# Shaping a minibinder for a UPF0758 protein

Our target was a bacterial UPF0758 domain-containing protein, possibly just one domain of it. Its site combined a largely hydrophobic helical surface with a neighbouring strand rich in positive charge.

Target sequence: MIKKTKATKIAKNKGNKTVSRGYPGGKMERLGPETLTDSELLAVIISAGIPGKSAEKIADDIIRNFGSFRGIAGQPYEKFQEIEGLGKVKIHRLAAAFEIATRIVDEVLKEYNIRLRKKKL

We began with a 93-residue minibinder that laid its own strand alongside the target's, with three helices completing the interface.

Starting sequence: SEVVDVDYDPGNGRDMVKMIIEILIVLLEKGASIKLVKIMFYLLVIIVEQKVKLGEEENKILDELDRIISEILKKGKPKEELIRELKKVLERV

Folding the sequences together gives this model.
């Protein structure tokens, strides 16, 4: 509980907006998204933590459990639910990011006239 | 431009890796930049992982592809060299 708000109050206190290194959104703004680790990118996507567990710690748990974006992509919904602090809304945000990736692929394939055909069984 | 068909078996991890390589070669042959091909490689791998579990041999092939594409892009080598390297990998899959 926190007071998370305490960290936030300190950051907002008096124009001293020094962003802690546990604030990936600020790092993205200053240095660009390519400078973020995979865990930091996930923290930005899931946006907020829960009382007692920051978004960064939730993101660290995702990487620990699944290894990489490739490992994350292969997991069923139920596996994400096992991670503390990763509720339905956060899981939907991750799913939306992966759907965007699918649509980018589909658009590029269409642009270059590449058609995928399922082999007969 | 003409339509190119790429066949795949969604239940076969090796065949899905083959599909990825074939898509990358066709993209290059149709004029896609190496930067776009690299982006497509990563996205296709993510999409394939959602559909089939890849084994150790498939992961080794993907790691080799990542190294090939990254080195050619880093060193500014021509697309024709990337096409040749991808075709060599494809022959082994």
């Amino acid at each position: 509980m926190i007071k998370k708000t305490k960290a936030t109050k300190i950051a907002k206190n008096k124009g001293n907006k020094t962003v802690s290194r546990g604030y990936p959104g600020g790092k993205m703004e200053r240095l660009g998204p390519e400078t973020l680790t995979d865990s930091e990118l996930l923290a930005v996507i899931i946006s907020a933590g829960i009382p007692g567990k920051s978004a960064e710690k939730i993101a660290d748990d995702i990487i620990r459990n699944f290894g990489s974006f490739r490992g994350i992509a292969g997991q069923p919904y139920e596996k994400f639910q096992e991670i503390e602090g990763l509720g339905k809304v956060k899981i939907h945000r991750l799913a939306a990011a992966f759907e965007i990736a699918t649509r980018i692929v589909d658009e590029v394939l269409k642009e270059y006239n590449i058609r995928l055909r399922k082999k007969k069984l | 431009s003409e339509v190119v068909d790429v066949d795949y078996d969604p239940g076969n991890g090796r065949d899905m890796v083959k599909m990825i390589i074939e898509i990358l070669i066709v993209l290059l042959e149709k004029g896609a930049s190496i930067k776009l091909v690299k982006i497509m490689f990563y996205l296709l791998v993510i999409i394939v992982e959602q559909k089939v579990k890849l084994g150790e041999e498939e992961n080794k092939i993907l790691d080799e592809l990542d190294r090939i594409i990254s080195e050619i892009l880093k060193k500014g080598k021509p697309k024709e060299e990337l096409i040749r390297e991808l075709k060599k990998v494809l022959e082994r899959v």

Every structure and binding effect here, however plausible, was computed rather than measured.

Each variant was built on and compared with the baseline, the best design up to that point. Changes were always in the binder, and three-letter names denote target residues unless marked otherwise.

## 1. V6I, V45S, I47V

With V6I, V45S and I47V, predicted affinity rose. On the binder's strand, isoleucine 6 kept the backbone hydrogen bonds and Leu116 packing while also reaching Ile114, plausibly burying more hydrophobic surface. In helix 2, serine 45 withdrew from Arg70, and valine 47 kept Thr102 but lost Val105. All three changes entered the baseline, with no way to divide the credit.

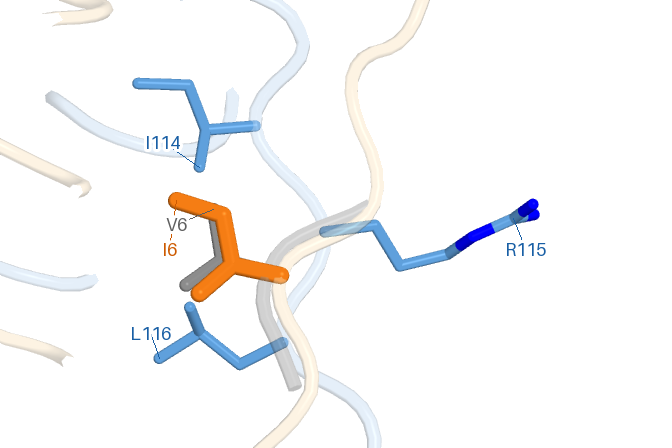
V6I beside Ile114, Arg115 and Leu116, with the old side chain gray, the new one orange and target residues blue. These views use one predicted model apiece and draw its polar contacts as dashes; the text counts only contacts that most of the models share.

## 2. L27V, S45D, I46F

L27V, S45D and I46F were predicted to be strongly deleterious. Aspartate 45 gained a salt bridge to Arg70, but the shorter valine 27 in helix 1 lost Ile114, and phenylalanine 46 traded Phe69 for Ala73. Disturbed packing probably outweighed the new charge pair.

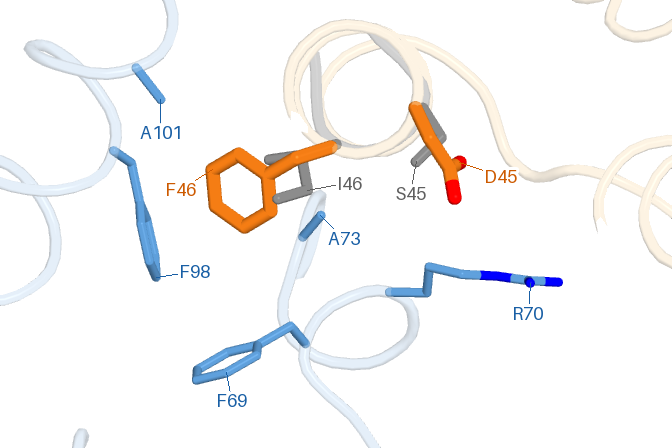
I46F and S45D with Phe69, Arg70, Ala73 and Phe98.

## 3. S1L, D5K, E49W

Predicted affinity fell with S1L, D5K and E49W. Lysine 5 replaced salt bridges to Arg115 and Arg117 with a positive charge near Arg117, a likely repulsion. Tryptophan 49 gave up the salt bridge to Arg70, and the binder's first residue lost its hydrogen bond to Asn113.

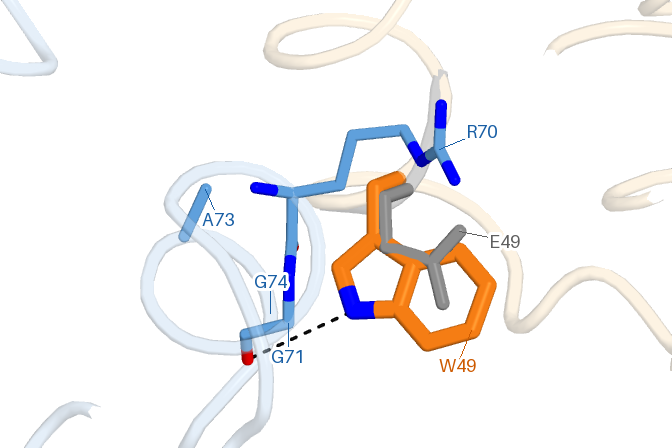
E49W near Arg70, Gly71 and Ala73.

## 4. I6F, L36I, I46V

For I6F, L36I and I46V, the predicted effect was negative. Phenylalanine 6 and valine 46 kept their predecessors' partners, but isoleucine 36 in helix 2 only grazed Tyr112, and the binder's Ile23 lost Leu109. The hydrophobic fit may have loosened.

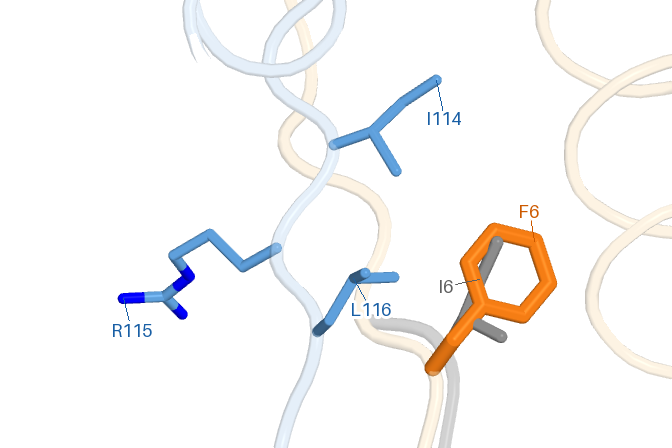
I6F against Ile114, Arg115 and Leu116.

## 5. I23Y, K30Q, L43F

I23Y, K30Q and L43F sent predicted affinity sharply down. Tyrosine 23 in helix 1 exchanged Leu116 for Ile114, while phenylalanine 43 in helix 2 exchanged Val105 for Ala101. Glutamine 30 lost the hydrogen bond to Tyr112's backbone. The rings perhaps fitted poorly where aliphatic side chains had nestled.

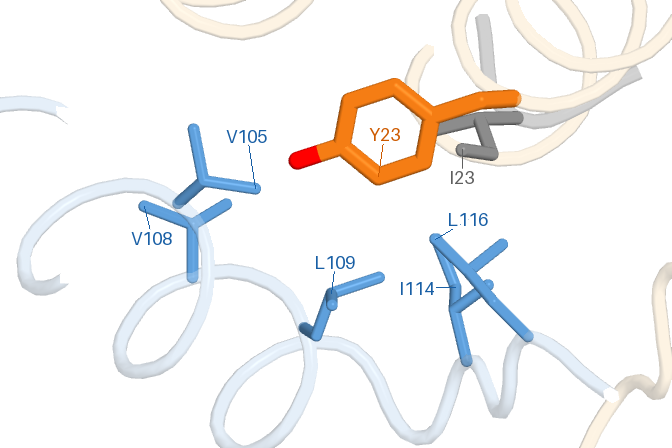
I23Y among Leu109, Ile114 and Leu116.

## 6. D15Y, M40W, E49D

The predicted effect of D15Y, M40W and E49D was strongly negative. Salt bridges disappeared between position 15 and Lys119, and between position 49 and Arg70. Tryptophan 40 retained methionine's partners, Val105, Val108 and Leu109, and added a hydrogen bond to Val105's backbone. Its bulk may have displaced the binder's nearby Leu43, which lost Val105.

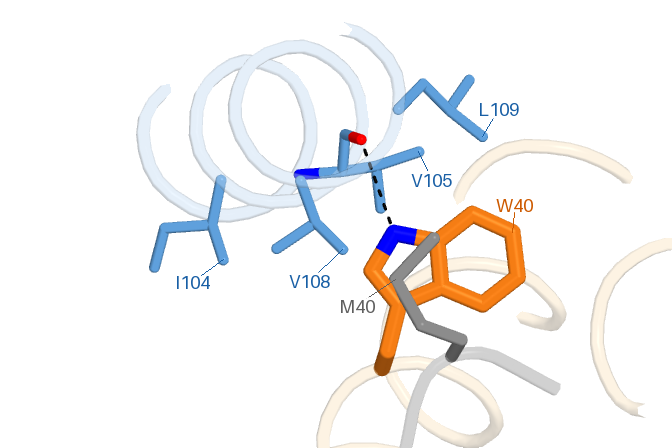
M40W facing Val105, Val108 and Leu109.

## 7. D7E, L27I, L44F

Together, D7E, L27I and L44F were predicted to be harmful. Glutamate 7 kept the charge but lost the salt bridge to Arg117. Phenylalanine 44 reached Leu116, yet the binder's Met40 lost Leu109. Isoleucine 27, like valine earlier, missed Ile114, suggesting that leucine's shape mattered there.

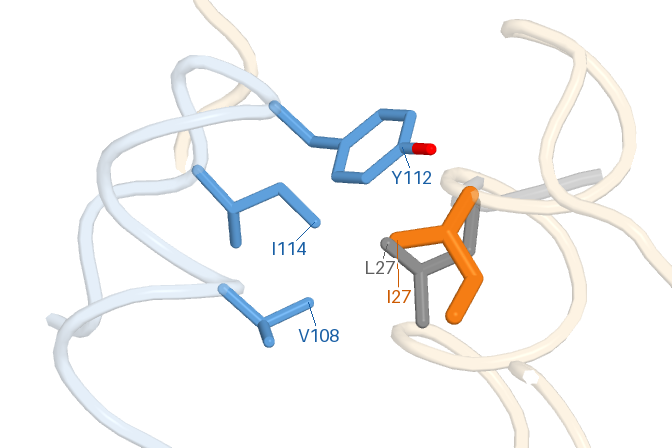
L27I near Tyr112 and Ile114.

## 8. L44V, V47N, N59W

L44V, V47N and N59W lowered predicted affinity. Valine 44 still touched Val105, and tryptophan 59 in helix 3 replaced a hydrogen bond to Arg70 with packing. Asparagine 47 swapped packing on Thr102 for a hydrogen bond, which may not have repaid the cost of burying a polar group.

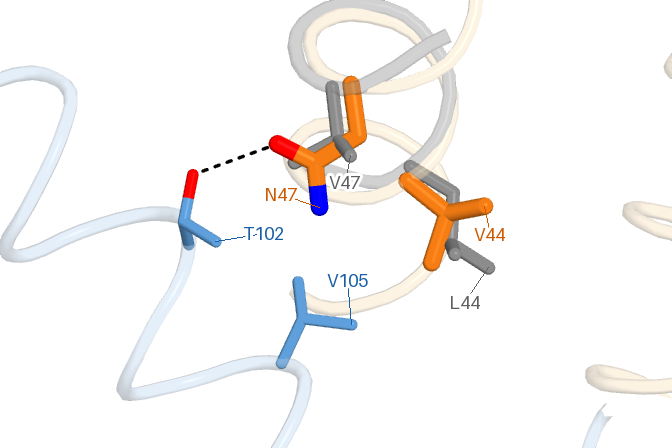
V47N and L44V beside Thr102 and Val105.

## 9. V3A, L44I, L62V

V3A, L44I and L62V were predicted to be neutral. Alanine 3, just before the binder's strand, largely let go of Asn113 and Arg115, suggesting that this packing mattered little. The conservative changes at 44 and 62 preserved contact with Val105 and Arg70, respectively. The baseline stayed.

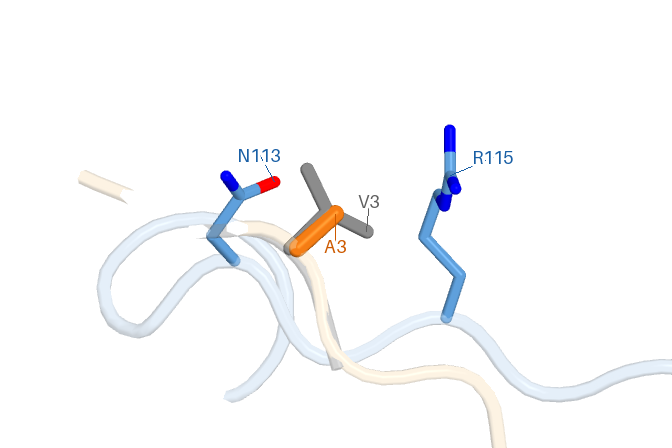
V3A near Asn113 and Arg115.

## 10. V3I, V4D, E49S

Predicted affinity held steady with V3I, V4D and E49S. Isoleucine 3 packed as valine had, and aspartate 4 kept the backbone hydrogen bonds to Asn113 and Arg115, which need no particular side chain. Serine 49 lost the salt bridge to Arg70, so that bridge looked dispensable. None was kept.

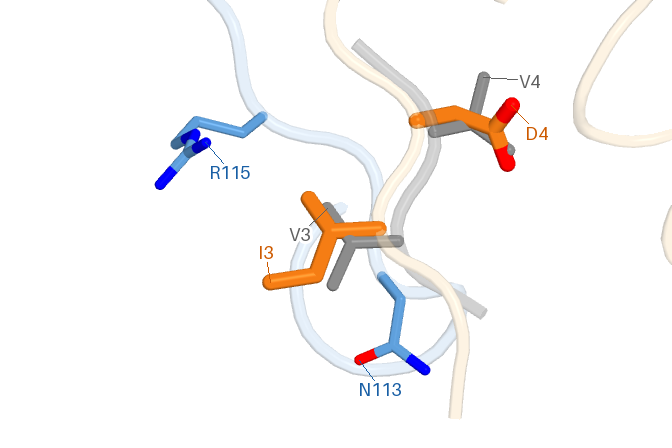
V4D and V3I alongside Asn113 and Arg115.

## 11. V4Y, I6Y, M40L

The combination of V4Y, I6Y and M40L was predicted to be deleterious. The strands stayed paired and tyrosine 4 gained Ile114, but tyrosine 6 no longer packed on Ile114 or Leu116. Leucine 40 fell short of Leu109, which the binder's Ile23 also lost. Backbone pairing apparently could not make up for thinner packing.

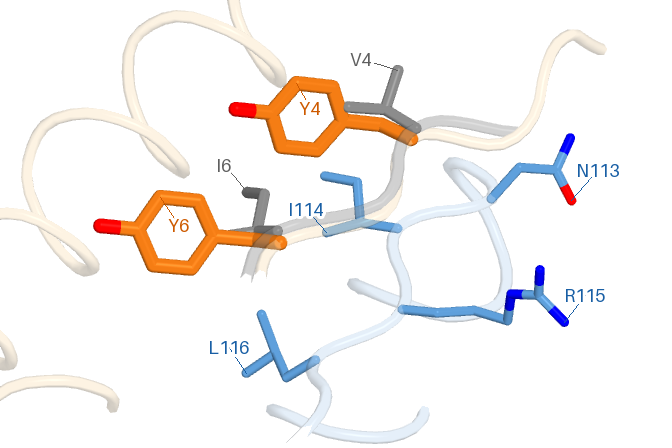
I6Y and V4Y along Asn113, Ile114, Arg115 and Leu116.

## 12. D5W, D7W, K30Q

D5W, D7W and K30Q were predicted to be harmless, though not adopted. The strand's salt bridges vanished, but the tryptophans lay against Arg115, Arg117 and Lys119. Aromatic rings can pack well on such long cationic side chains, which may have compensated. Glutamine 30 again lost its hydrogen bond, making it a less likely culprit in variant 5.

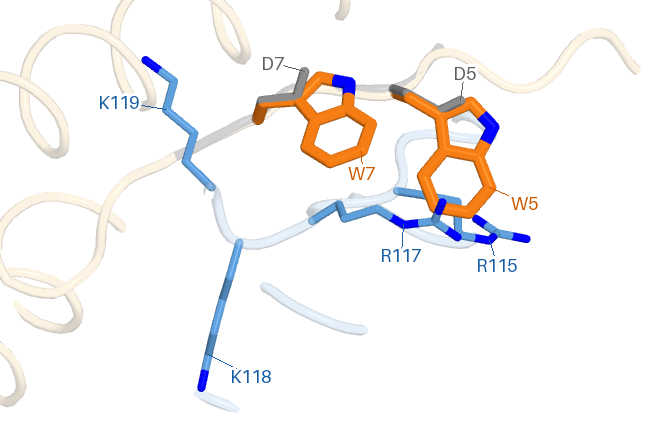
D5W and D7W against Arg115, Arg117 and Lys119.

## 13. V3L, S45N, N59S

After V3L, S45N and N59S, predicted affinity was about the same, and the baseline stood. Leucine 3 kept valine's contacts. Asparagine 45 gained packing on Arg70 while serine 59 lost the hydrogen bond to it, so these effects were probably small or cancelled out.

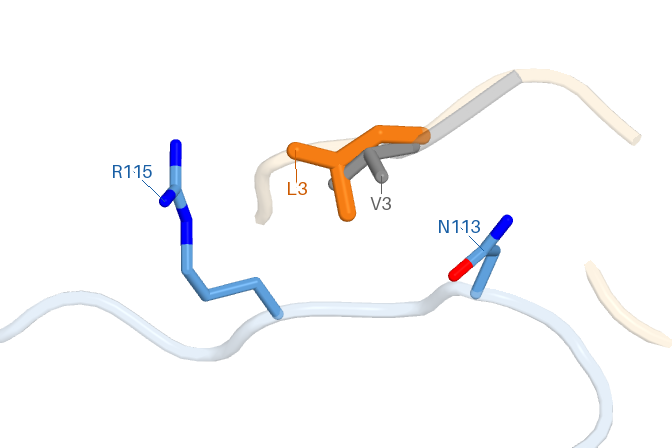
V3L beside Asn113 and Arg115.

## 14. I6Y, M40Q, L62M

I6Y, M40Q and L62M were predicted to be very harmful. This time tyrosine 6 kept its packing, but glutamine 40 lost Val105 and Leu109, holding only Val108. Methionine 62 drifted from Arg70. A polar amide facing the hydrophobic helix seemed the likeliest problem.

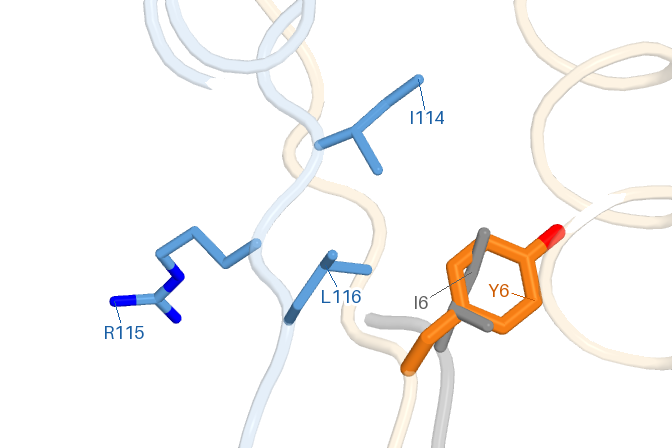
I6Y with Ile114, Arg115 and Leu116.

## 15. F41M, Y42K, E49A

F41M, Y42K and E49A, all in helix 2, were predicted to be beneficial. Position 41 made no stable target contact before or after, and lysine 42 lost tyrosine's packing on Phe69. Alanine 49 gave up the salt bridge but packed on Arg70 and Ala73, while the binder's Val47 gained Val105. Helix-friendly alanine may have allowed a closer fit, though its contribution was not isolated. This became the baseline.

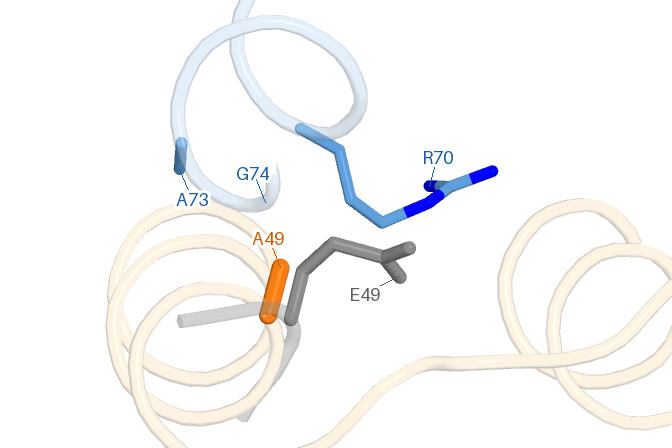
E49A near Arg70, Ala73 and Gly74.

## 16. I23R, L27K, L54Y

Predicted affinity fell steeply with I23R, L27K and L54Y. The binding arrangement could not be modelled reliably, so the new contacts were unknown. Positions 23 and 27 had covered Leu109, Tyr112, Ile114 and Leu116, where buried charges would probably be costly. Loop position 54 had packed on Arg70.

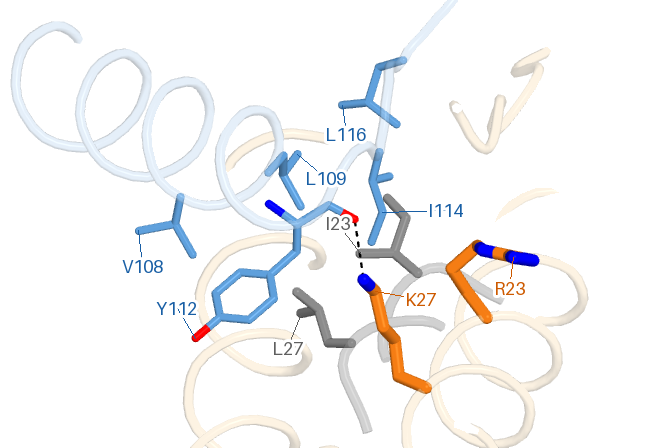
L27K and I23R with Leu109, Tyr112, Ile114 and Leu116.

## 17. M40Y, L54D, L62E

For M40Y, L54D and L62E, the predicted effect was heavily negative. Glutamate 62 gained a salt bridge to Arg70, while aspartate 54 scarcely reached it. Tyrosine 40 echoed tryptophan: it hydrogen-bonded to Val105's backbone, and the binder's Leu43 lost Val105. Crowding was again a plausible cause.

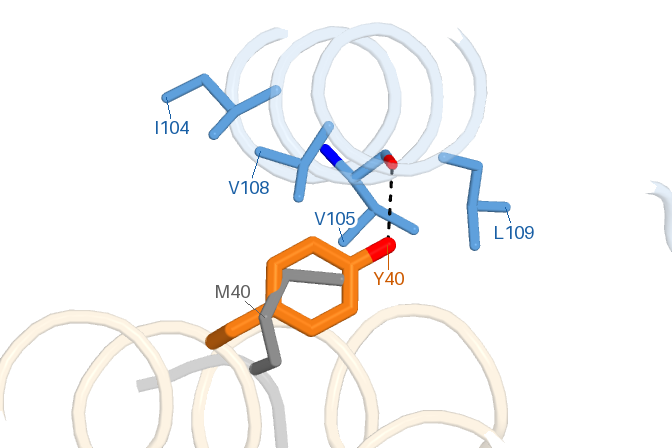
M40Y against Val105, Val108 and Leu109.

## 18. L43F, I46A, D63E

With L43F, I46A and D63E, predicted affinity dropped. Phenylalanine 43 kept its partners, and glutamate 63 kept the salt bridge to Arg70. However, alanine 46 lost Phe69, the binder's Val47 lost Val105, and its Gln50 lost a hydrogen bond to Thr102. Helix 2 probably sat less snugly.

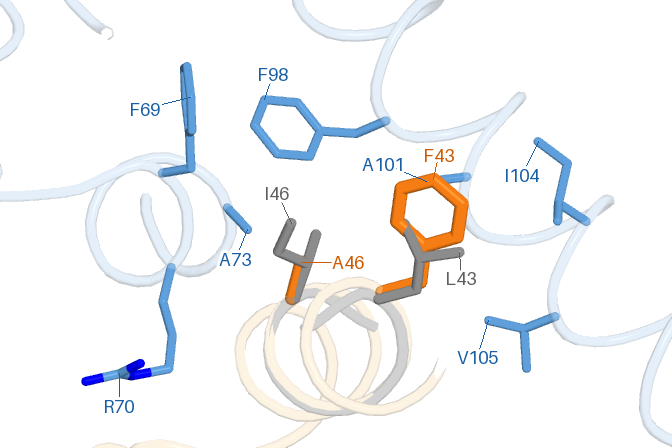
L43F and I46A facing Phe69, Phe98, Ala101, Ile104 and Val105.

## What the predictions favored

Variant 15 was the best overall, carrying V6I, F41M, Y42K, V45S, I47V and E49A. Its interface was modelled with confidence, and its predicted affinity was far above the starting design's.

Final sequence: SEVVDIDYDPGNGRDMVKMIIEILIVLLEKGASIKLVKIMMKLLSIVVAQKVKLGEEENKILDELDRIISEILKKGKPKEELIRELKKVLERV

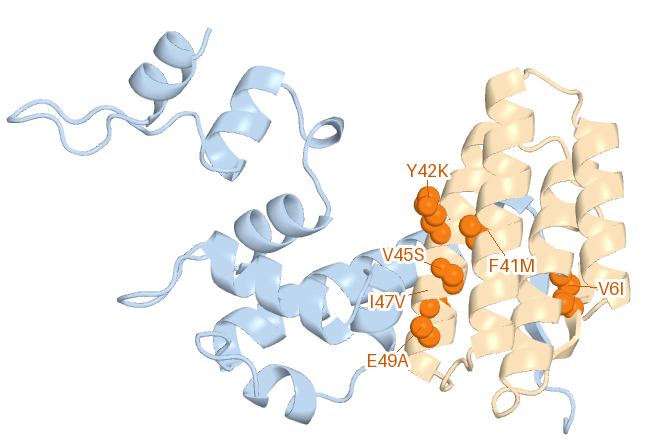
The final complex, with the target pale blue, the binder pale orange and side chains that differ from the start as orange spheres.

Because changes came in groups, preferences at single positions remained inferences. The predictions favored a binder strand, positions 4 to 8, paired with the target's backbone from Asn113 to Lys119, with isoleucine at 6 covering Ile114 and Leu116. Positions 5 and 7 accepted aspartate or tryptophan, while 3 and 4 were permissive.

On the helices, they favored closely fitted, nonaromatic hydrophobic side chains: the binder's Ile23 and Leu27 over Leu109, Tyr112, Ile114 and Leu116, and its Met40, Leu43, Ile46 and Val47 over Phe69 and the helix from Phe98 to Leu109. Every variant that replaced position 23, 27, 40, 43 or 46 fared worse. Near Arg70, small uncharged residues served at 45 and 49, and new salt bridges did not rescue the variants carrying them.

The predictions argued against aromatic rings at 6, 23, 40, 43 and 46, polar or charged groups in the hydrophobic patch, and a positive charge facing Arg117.